# Reading a minibinder's interface with a phage minor tail protein

The surface this binder covers is a stretch of β-strands and adjoining loops, where aromatic rings lie among asparagine, glutamine and threonine side chains. It belongs to a minor tail protein from an unclassified Caudoviricetes phage, possibly just one domain of it. The binder has 80 residues in three helices.

Target: MAIHSKVSKKKIEDGVRDRKAFNLNGTMFGVEFDEKFPYSNSFRRDVEGATYTINSYQQPVAWFKDGEWFVTERKWGVTTTNHTSNARLAIYNVTGKWPTPVPF

Starting binder: SEEDEAKSEENVALAVRGMYLYGELGLDGPDAHDPDLEAEVDAAQAALDADPDDPDVVRRYYRVNLKMLERIRERQRAAA

Predicted complex (target, then binder):
Amino acid sequence: MAIHSKVSKKKIEDGVRDRKAFNLNGTMFGVEFDEKFPYSNSFRRDVEGATYTINSYQQPVAWFKDGEWFVTERKWGVTTTNHTSNARLAIYNVTGKWPTPVPF
Amino acid sequence: SEEDEAKSEENVALAVRGMYLYGELGLDGPDAHDPDLEAEVDAAQAALDADPDDPDVVRRYYRVNLKMLERIRERQRAAA
């Protein structure tokens, strides 16, 4: 998503507030999991057990786990970095707290 | 457009299927590799880098990744 709009911001914030699925152009989206997300490798162990993820393409960049929000500090490219920033801001705007950064 | 919105919803479904396969296989994105599909994966990645919001480019990227992950799973099952 090259342009940050009021509609995009609202969709992300609504997803964060209710942990409800949202979709921005198929490239940034929120996903609910009925069962905890089954990440089992060391690269993604911090996302394991999340019940909601915000994703840039197929990469979780922010997630909700055990009543807390987390966000990755890892960077892959410009688009994913922008998605991560948008997720971080949405979480702060909705909850009043910055998500906990994770260094992987 | 409404056509682009419908395509993006279909793309999310493909992406989620891939996310479940990454989890099932215990793979990171950089570690997922299939030598027979390497050129196709590279081409899809290059197209995505050039036009990251085009829904047809995004669909190609998700489809080739899904194909790669399914082949990795087939190889693991055949080796078991």

Nothing here is measured: every structure and every effect on binding is a computed prediction. Each mutant is built on the running best, initially the starting binder, and its replacements are kept only if it does better.

## Met19Ala and Pro52Leu

Q: Binder Met19, in helix 1, rests against target Phe29, Phe37, Asn55 and Gln58. The backbone of loop residue Pro52 hydrogen-bonds to target Tyr57. Can Met19Ala with Pro52Leu be regarded as beneficial in the model?

A: No, it is predicted to be detrimental. Ala19 reaches only target Tyr39 and Gln58, and Leu52 merely grazes Tyr57. Binder Ser8 and Asp53 also lose hydrogen bonds. A methyl group probably cannot replace methionine's hydrophobic bulk.

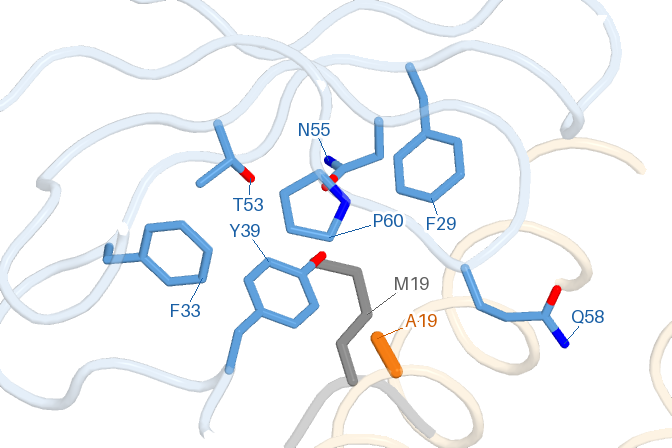
Met19Ala near target Phe29, Tyr39 and Gln58, with the old side chain gray, the new one orange and target residues blue. Only one of the repeated predictions is pictured each time, with dashes for its possible hydrogen bonds; a bond that most other predictions lack is treated as absent in the text.

## Ala15Ser and Val58His

Q: Binder Ala15, in helix 1, touches target Phe29, and Val58, in helix 3, touches target Thr27. What is the predicted binding consequence of Ala15Ser with Val58His?

A: Greatly reduced binding is expected, and no reliable pose emerges. Both replacements put polar groups into small nonpolar contacts, and either could be responsible.

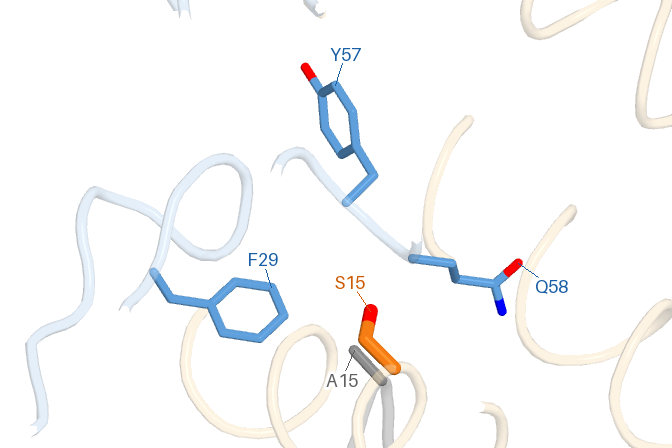
Ala15Ser beside target Phe29, Tyr57 and Gln58.

## Pro52Leu and Tyr62Phe

Q: Binder Pro52 makes its backbone bond to target Tyr57. Tyr62, in helix 3, lies against target Tyr57 and Gln58 and hydrogen-bonds to the target's Gly26 backbone. How does predicted affinity change with Pro52Leu and Tyr62Phe?

A: Predicted affinity falls. Leu52 keeps the backbone bond and adds contact with target Thr79. Phe62 keeps the packing but has no hydroxyl for target Gly26, a plausible source of the loss.

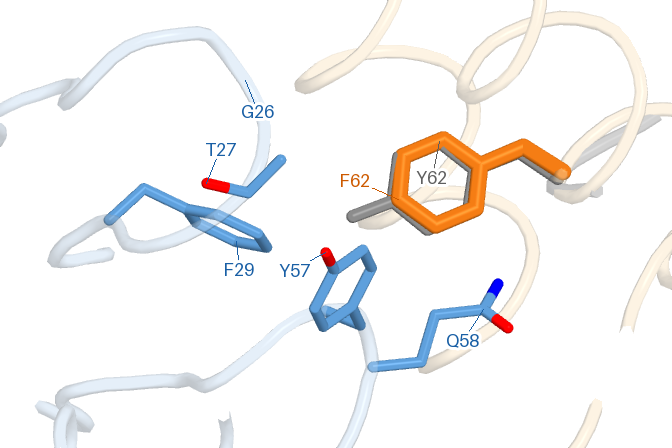
Tyr62Phe with target Gly26, Tyr57 and Gln58.

## Gly18Pro and Asn65Gln

Q: Binder Gly18, in helix 1, just brushes target Gln58, to which Asn65 in helix 3 hydrogen-bonds. Is the modelled effect of Gly18Pro with Asn65Gln enhancing, neutral or detrimental?

A: Strongly detrimental, in the model. Both positions keep those contacts, but binder Tyr62 leaves target Gln58 and binder Asp53 leaves target Met1. Proline lacks the backbone NH a helix needs, so distortion may contribute.

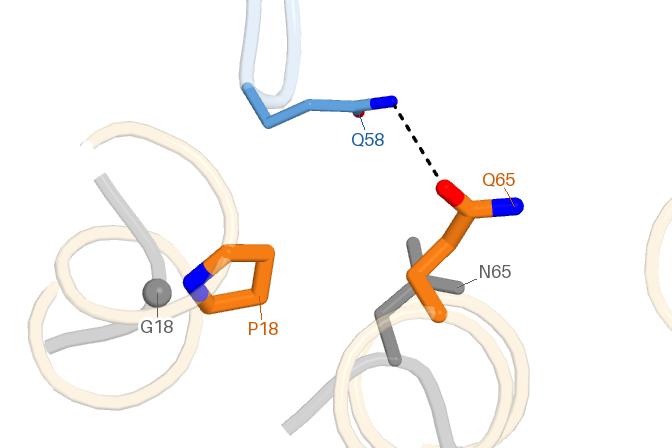
Asn65Gln and Gly18Pro around target Gln58.

## Tyr20Thr and Leu48Tyr

Q: Binder Tyr20, in helix 1, meets target Phe33, and Leu48, in helix 2, meets target Tyr57. Would Tyr20Thr with Leu48Tyr be expected to hurt how the binder sticks?

A: Yes, it is predicted to hurt badly, leaving the binder's placement uncertain. Threonine gives up an aromatic contact, while tyrosine may not fit the space leucine occupies.

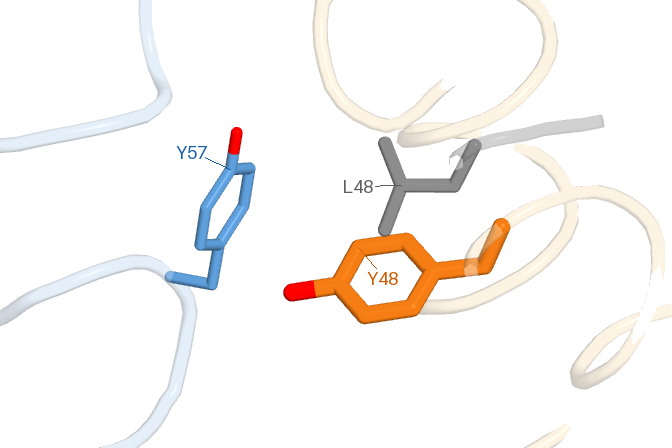
Leu48Tyr next to target Tyr57.

## Ala15Tyr and Tyr22His

Q: In the binder's helix 1, Ala15 touches target Phe29 and Tyr22 leans on target Gln58. Is predicted binding enhanced by Ala15Tyr with Tyr22His?

A: No, it is predicted to be sharply diminished, with no trustworthy pose. A ring at position 15 may crowd the target, though the smaller, more polar His22 could also matter.

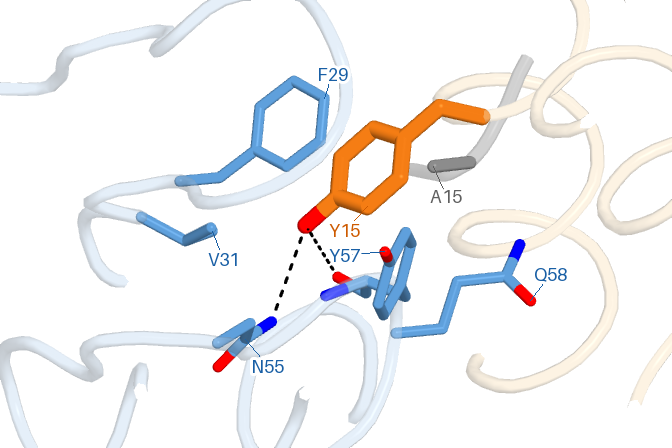
Ala15Tyr among target Phe29, Val31, Tyr57 and Gln58.

## Asp28Glu and Val58Glu

Q: Binder loop residue Asp28 contacts target Phe43, and binder Val58 contacts target Thr27. Can Asp28Glu with Val58Glu be expected to benefit engagement?

A: No, the prediction is highly detrimental, and the complex cannot be modelled with confidence. Asp28Glu only lengthens an acid, so the new charge at nonpolar position 58 seems the likelier problem.

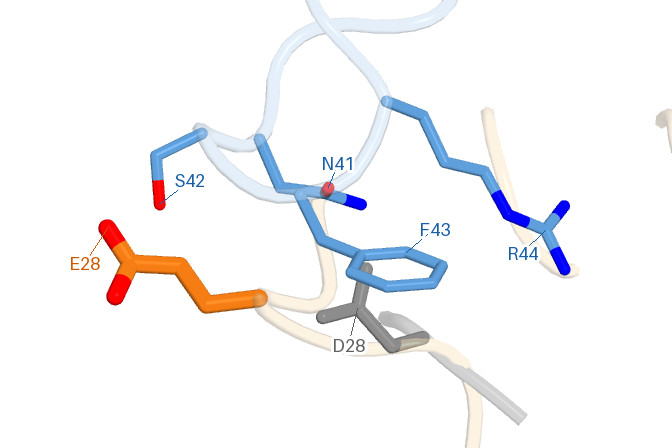
Asp28Glu, overlaid on the earlier design's pose, near target Asn41, Phe43 and Arg44.

## Ser8Lys and Leu27Pro

Q: Binder Ser8, in helix 1, hydrogen-bonds to target Asn23 and touches Asn25. Binder loop residue Leu27 skims target Asn41 and Arg44. How would you summarise the computed consequence of Ser8Lys with Leu27Pro?

A: Reduced binding is predicted. Lys8 keeps target Asn25 but loses the Asn23 bond, and Pro27 meets target Tyr39 and Arg45. The whole binder shifts, trading several contacts, perhaps because it loses a short polar anchor or its loop stiffens.

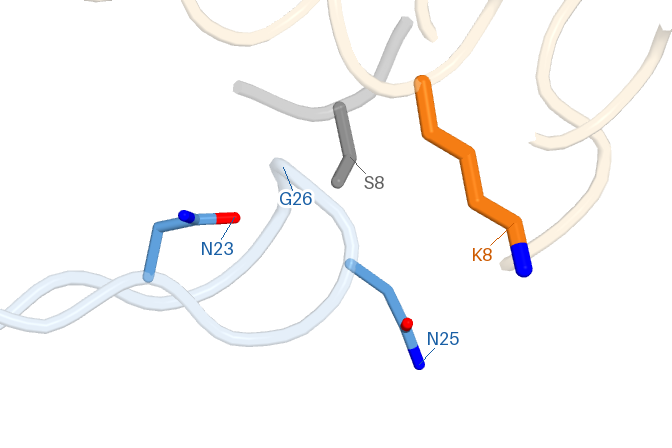
Ser8Lys beside target Asn23, Asn25 and Gly26.

## Asp53Gly and Tyr61Arg

Q: Binder loop residue Asp53 touches target Met1 and hydrogen-bonds to its backbone. Tyr61, in helix 3, hardly reaches target Gln58. What happens to predicted affinity with Asp53Gly and Tyr61Arg?

A: Predicted affinity falls steeply, and no dependable pose is found. Glycine removes a hydrogen-bonding side chain, and losing Tyr61 might disturb the binder's own packing.

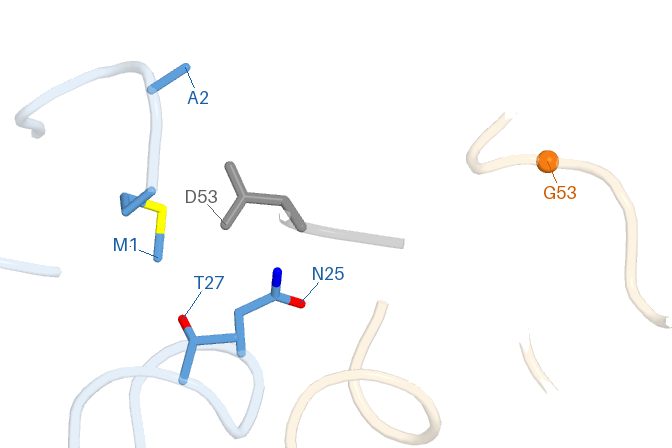
Asp53Gly, overlaid on the earlier design's pose, near target Met1 and Thr27.

## Ala15Pro and Asp28Ser

Q: Binder Ala15 sits against target Phe29, and binder Asp28 against target Phe43. How would you classify the predicted effect of Ala15Pro with Asp28Ser?

A: Severely detrimental, by prediction, with no convincing docked arrangement. A proline in the middle of helix 1 probably disrupts it, although the part played by Ser28 is unknown.

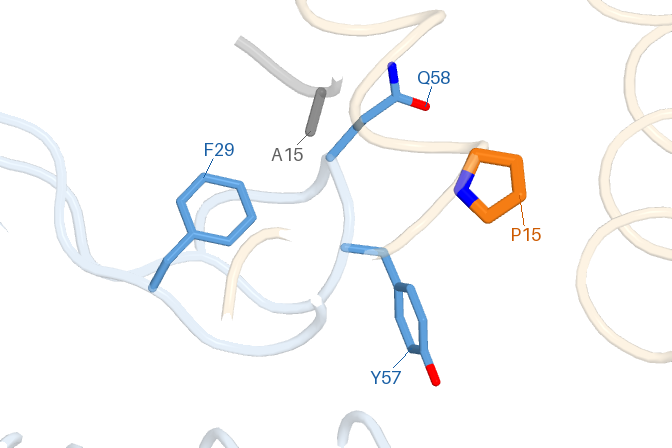
Ala15Pro, overlaid on the earlier design's pose, by target Phe29, Tyr57 and Gln58.

## Leu48Ile and Tyr62Gln

Q: Binder Leu48 and Tyr62 both touch target Tyr57, and Tyr62 also engages target Gly26 and Gln58. Would Leu48Ile with Tyr62Gln hurt modelled binding?

A: Yes, a large loss is predicted. Ile48 still touches target Tyr57. Gln62 hydrogen-bonds to target Gln58 but gives up Gly26 and Tyr57, and binder Asp53 loses target Met1. A flexible amide seems a poor substitute for a ring that both packs and bonds.

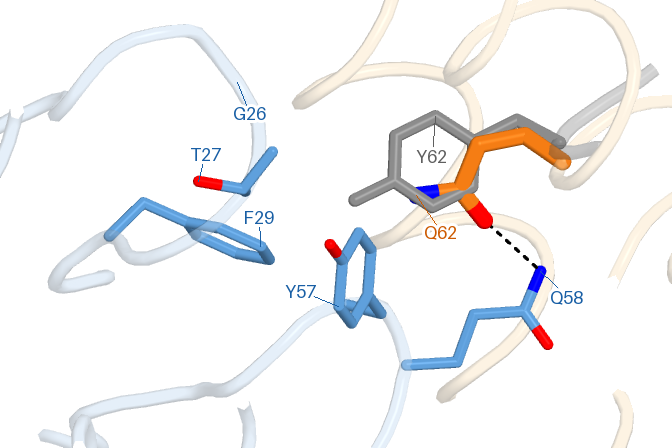
Tyr62Gln with target Gly26, Tyr57 and Gln58.

## Met19Leu and Asp53Glu

Q: Binder Met19 lies across target Phe29, Phe37, Asn55 and Gln58, while binder Asp53 holds target Met1. Is computed binding enhanced by Met19Leu with Asp53Glu?

A: Yes, it is predicted to be enhanced, and this mutant becomes the running best. Leu19 settles on target Pro60. Glu53 still touches target Met1 but now hydrogen-bonds to Thr27, plausibly through its longer reach. The binder's Ala15 backbone also gains a bond to target Gln58. The credit cannot be divided between the replacements.

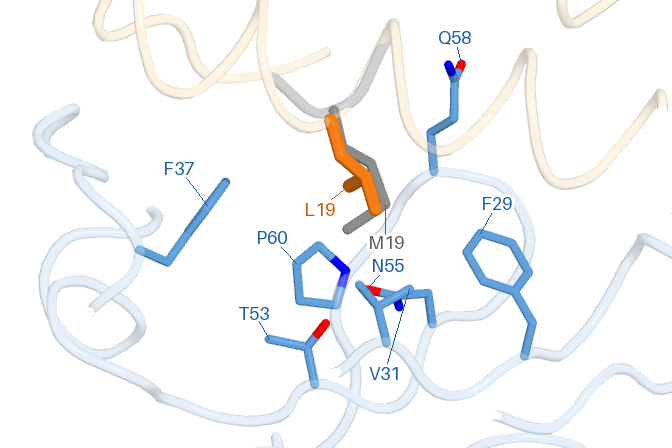
Met19Leu among target Phe29, Phe37, Asn55 and Pro60.

## Leu19Met and Tyr62Met

Q: Binder Leu19 rests on target Pro60, and binder Tyr62 bridges target Gly26, Tyr57 and Gln58. Can Leu19Met with Tyr62Met be considered beneficial in the model?

A: No, it is predicted to be detrimental. Met19 spreads over target Phe33, Phe37, Thr53 and Pro60. However, Met62 cannot keep the bond to target Gly26, and binder Ala15 loses its bond to Gln58. Wider packing apparently fails to compensate.

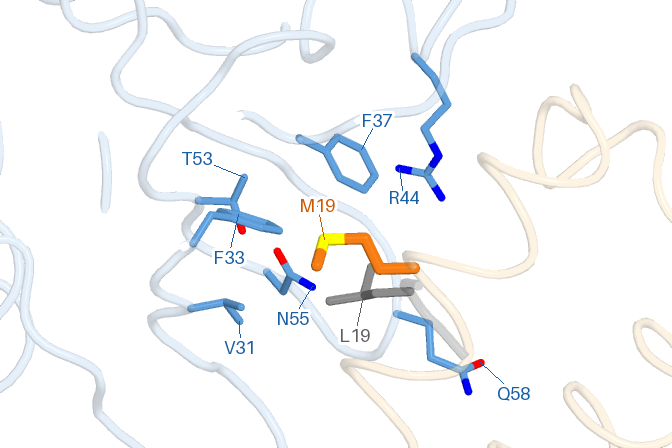
Leu19Met near target Phe33, Phe37 and Thr53.

## Leu48Phe and Glu53Asp

Q: Binder Leu48 touches target Tyr57, and binder Glu53 touches target Met1 and bonds to Thr27. What binding consequence is predicted for Leu48Phe with Glu53Asp?

A: Much reduced binding is expected. Phe48 still meets target Tyr57, but Asp53 loses Thr27 and scarcely reaches Met1, and the bond from binder Ala15 to target Gln58 goes. The starting binder accommodates aspartate, so the bulkier Phe48 may share the blame.

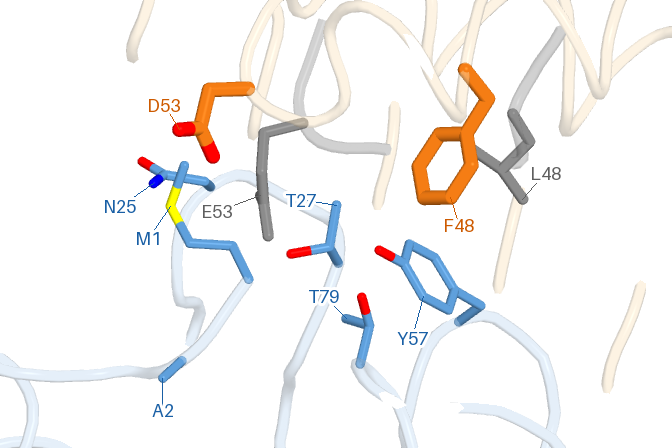
Glu53Asp and Leu48Phe with target Met1, Thr27 and Tyr57.

## Glu9Lys and Ala15Gln

Q: Binder Glu9, in helix 1, grazes target Asn23. Binder Ala15 touches target Phe29 and bonds through its backbone to Gln58. How does predicted affinity respond to Glu9Lys with Ala15Gln?

A: Predicted affinity drops sharply. Lys9 makes no lasting contact. Gln15 touches target Phe29, Tyr57 and Gln58 and bonds to the Tyr57 backbone, but binder Ser8, Val12 and Glu53 each lose a contact. The larger side chain may wedge the binder out of position.

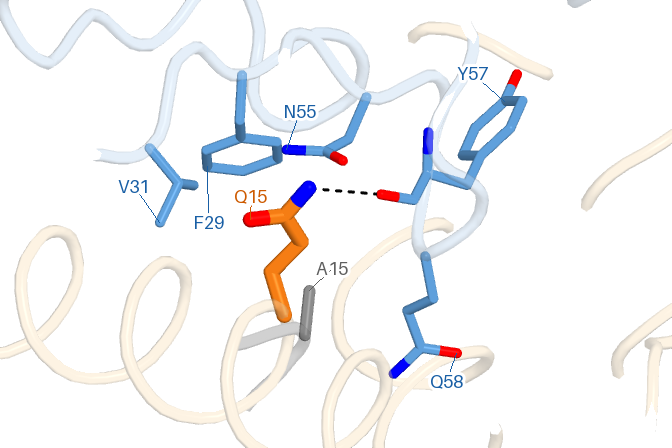
Ala15Gln among target Phe29, Tyr57 and Gln58.

## Leu19Pro and Tyr22Phe

Q: Binder Leu19 contacts target Pro60, and binder Tyr22 contacts target Gln58. Is Leu19Pro with Tyr22Phe predicted to be enhancing, neutral or detrimental?

A: Heavily detrimental, the model suggests, and the pose is unresolved. Proline in helix 1 is a likelier cause than the missing hydroxyl at position 22, though neither is tested alone.

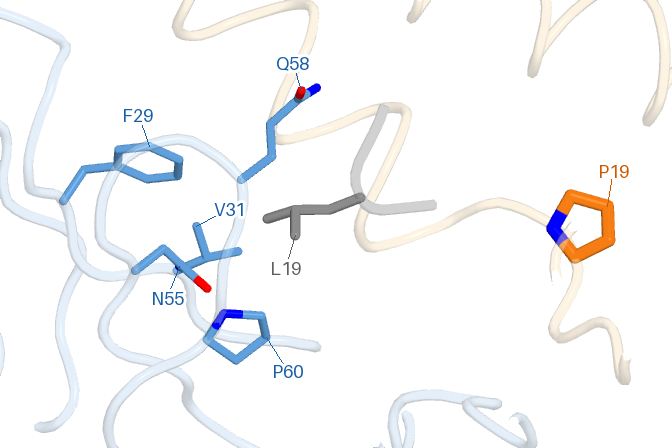
Leu19Pro, overlaid on the earlier design's pose, near target Phe29, Val31 and Pro60.

## Gly23Ile and Tyr62Val

Q: Binder Gly23, in helix 1, lightly brushes target Phe37, Tyr39 and Ser40. Binder Tyr62 engages target Gly26, Tyr57 and Gln58. Would Gly23Ile with Tyr62Val be expected to hurt?

A: Yes, it is predicted to hurt considerably. Ile23 meets target Tyr39, while Val62 makes only a backbone bond to Gln58. Binder Ser8 and Ala15 lose hydrogen bonds too. Valine is probably too short to do tyrosine's work.

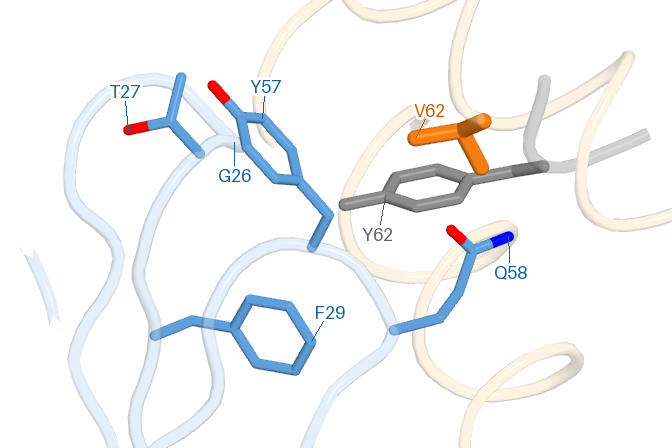
Tyr62Val with target Gly26, Tyr57 and Gln58.

## Val12Phe and Ala15Gly

Q: Binder Val12, in helix 1, touches target Asn23, Gly26 and Phe29. One turn along, Ala15 touches target Phe29 and bonds to Gln58. Is predicted binding enhanced by Val12Phe with Ala15Gly?

A: Yes, enhanced binding is predicted, and both replacements are kept. Phe12 lies against target Asn23 and Phe29, Gly15 only grazes Phe29 and Gln58, and binder Leu19 gains target Val31 and Asn55. A ring at 12 with extra room at 15 may seat the helix better, though their separate effects are unknown.

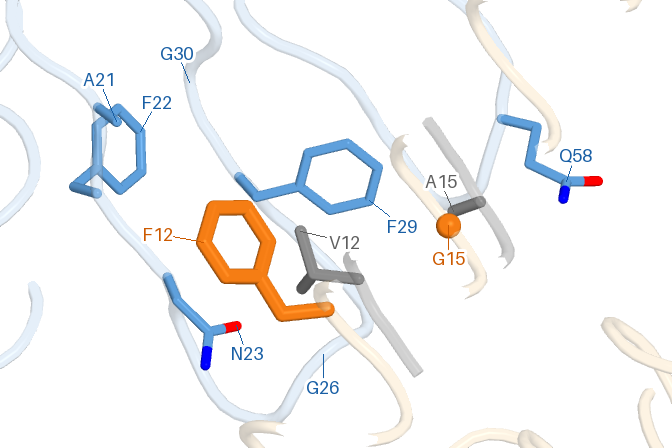
Val12Phe and Ala15Gly near target Asn23, Phe29 and Gln58.

## The resulting design

The best design overall carries Val12Phe, Ala15Gly, Met19Leu and Asp53Glu. It is predicted to bind better than the starting binder, and its interface is modelled with confidence.

Final binder: SEEDEAKSEENFALGVRGLYLYGELGLDGPDAHDPDLEAEVDAAQAALDADPEDPDVVRRYYRVNLKMLERIRERQRAAA

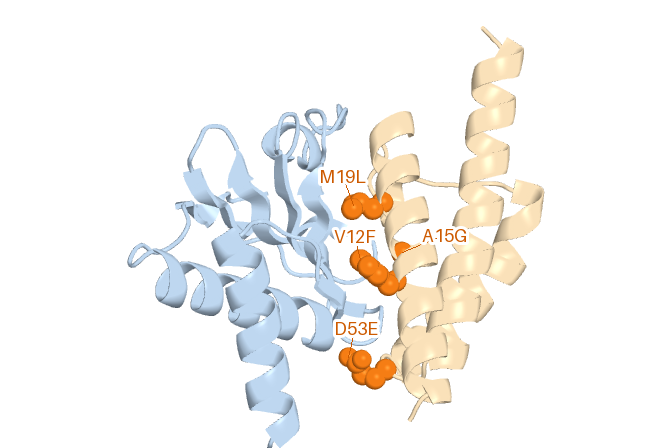
The whole final complex, with the target pale blue, the binder pale orange and side chains that differ from the start as orange spheres.

## What this target wants

Every mutant pairs two replacements, so these preferences are inferences. Along the binder's helix 1, the predictions favor a hydrophobic ridge: Phe12 and Val16 on target Phe29, Leu19 against target Val31, Phe37, Asn55 and Pro60, and Tyr20 on target Phe33. Position 15 does best as glycine or alanine.

Around target Tyr57 and Gln58, they favor keeping binder Tyr22, Leu48, Pro52, Tyr62 and Asn65. Tyr62 offers both a ring for packing and a hydroxyl for the target's Gly26 backbone, and every mutant replacing it does worse. Nearby, the preferred design has a small polar Ser8 bonded to target Asn23, with a long acidic Glu53 and a nonpolar Val58 at target Thr27. The backbone of binder Gly26 and Leu27 adds bonds to target Asn41 and Arg44.

The predictions argue against proline within helix 1, anything larger than alanine at 15, polar or charged groups at 58, and aromatic or β-branched substitutes at 48. They also discourage trading established hydrogen bonds for extra contacts, since several mutants touch new parts of the target and still fare worse.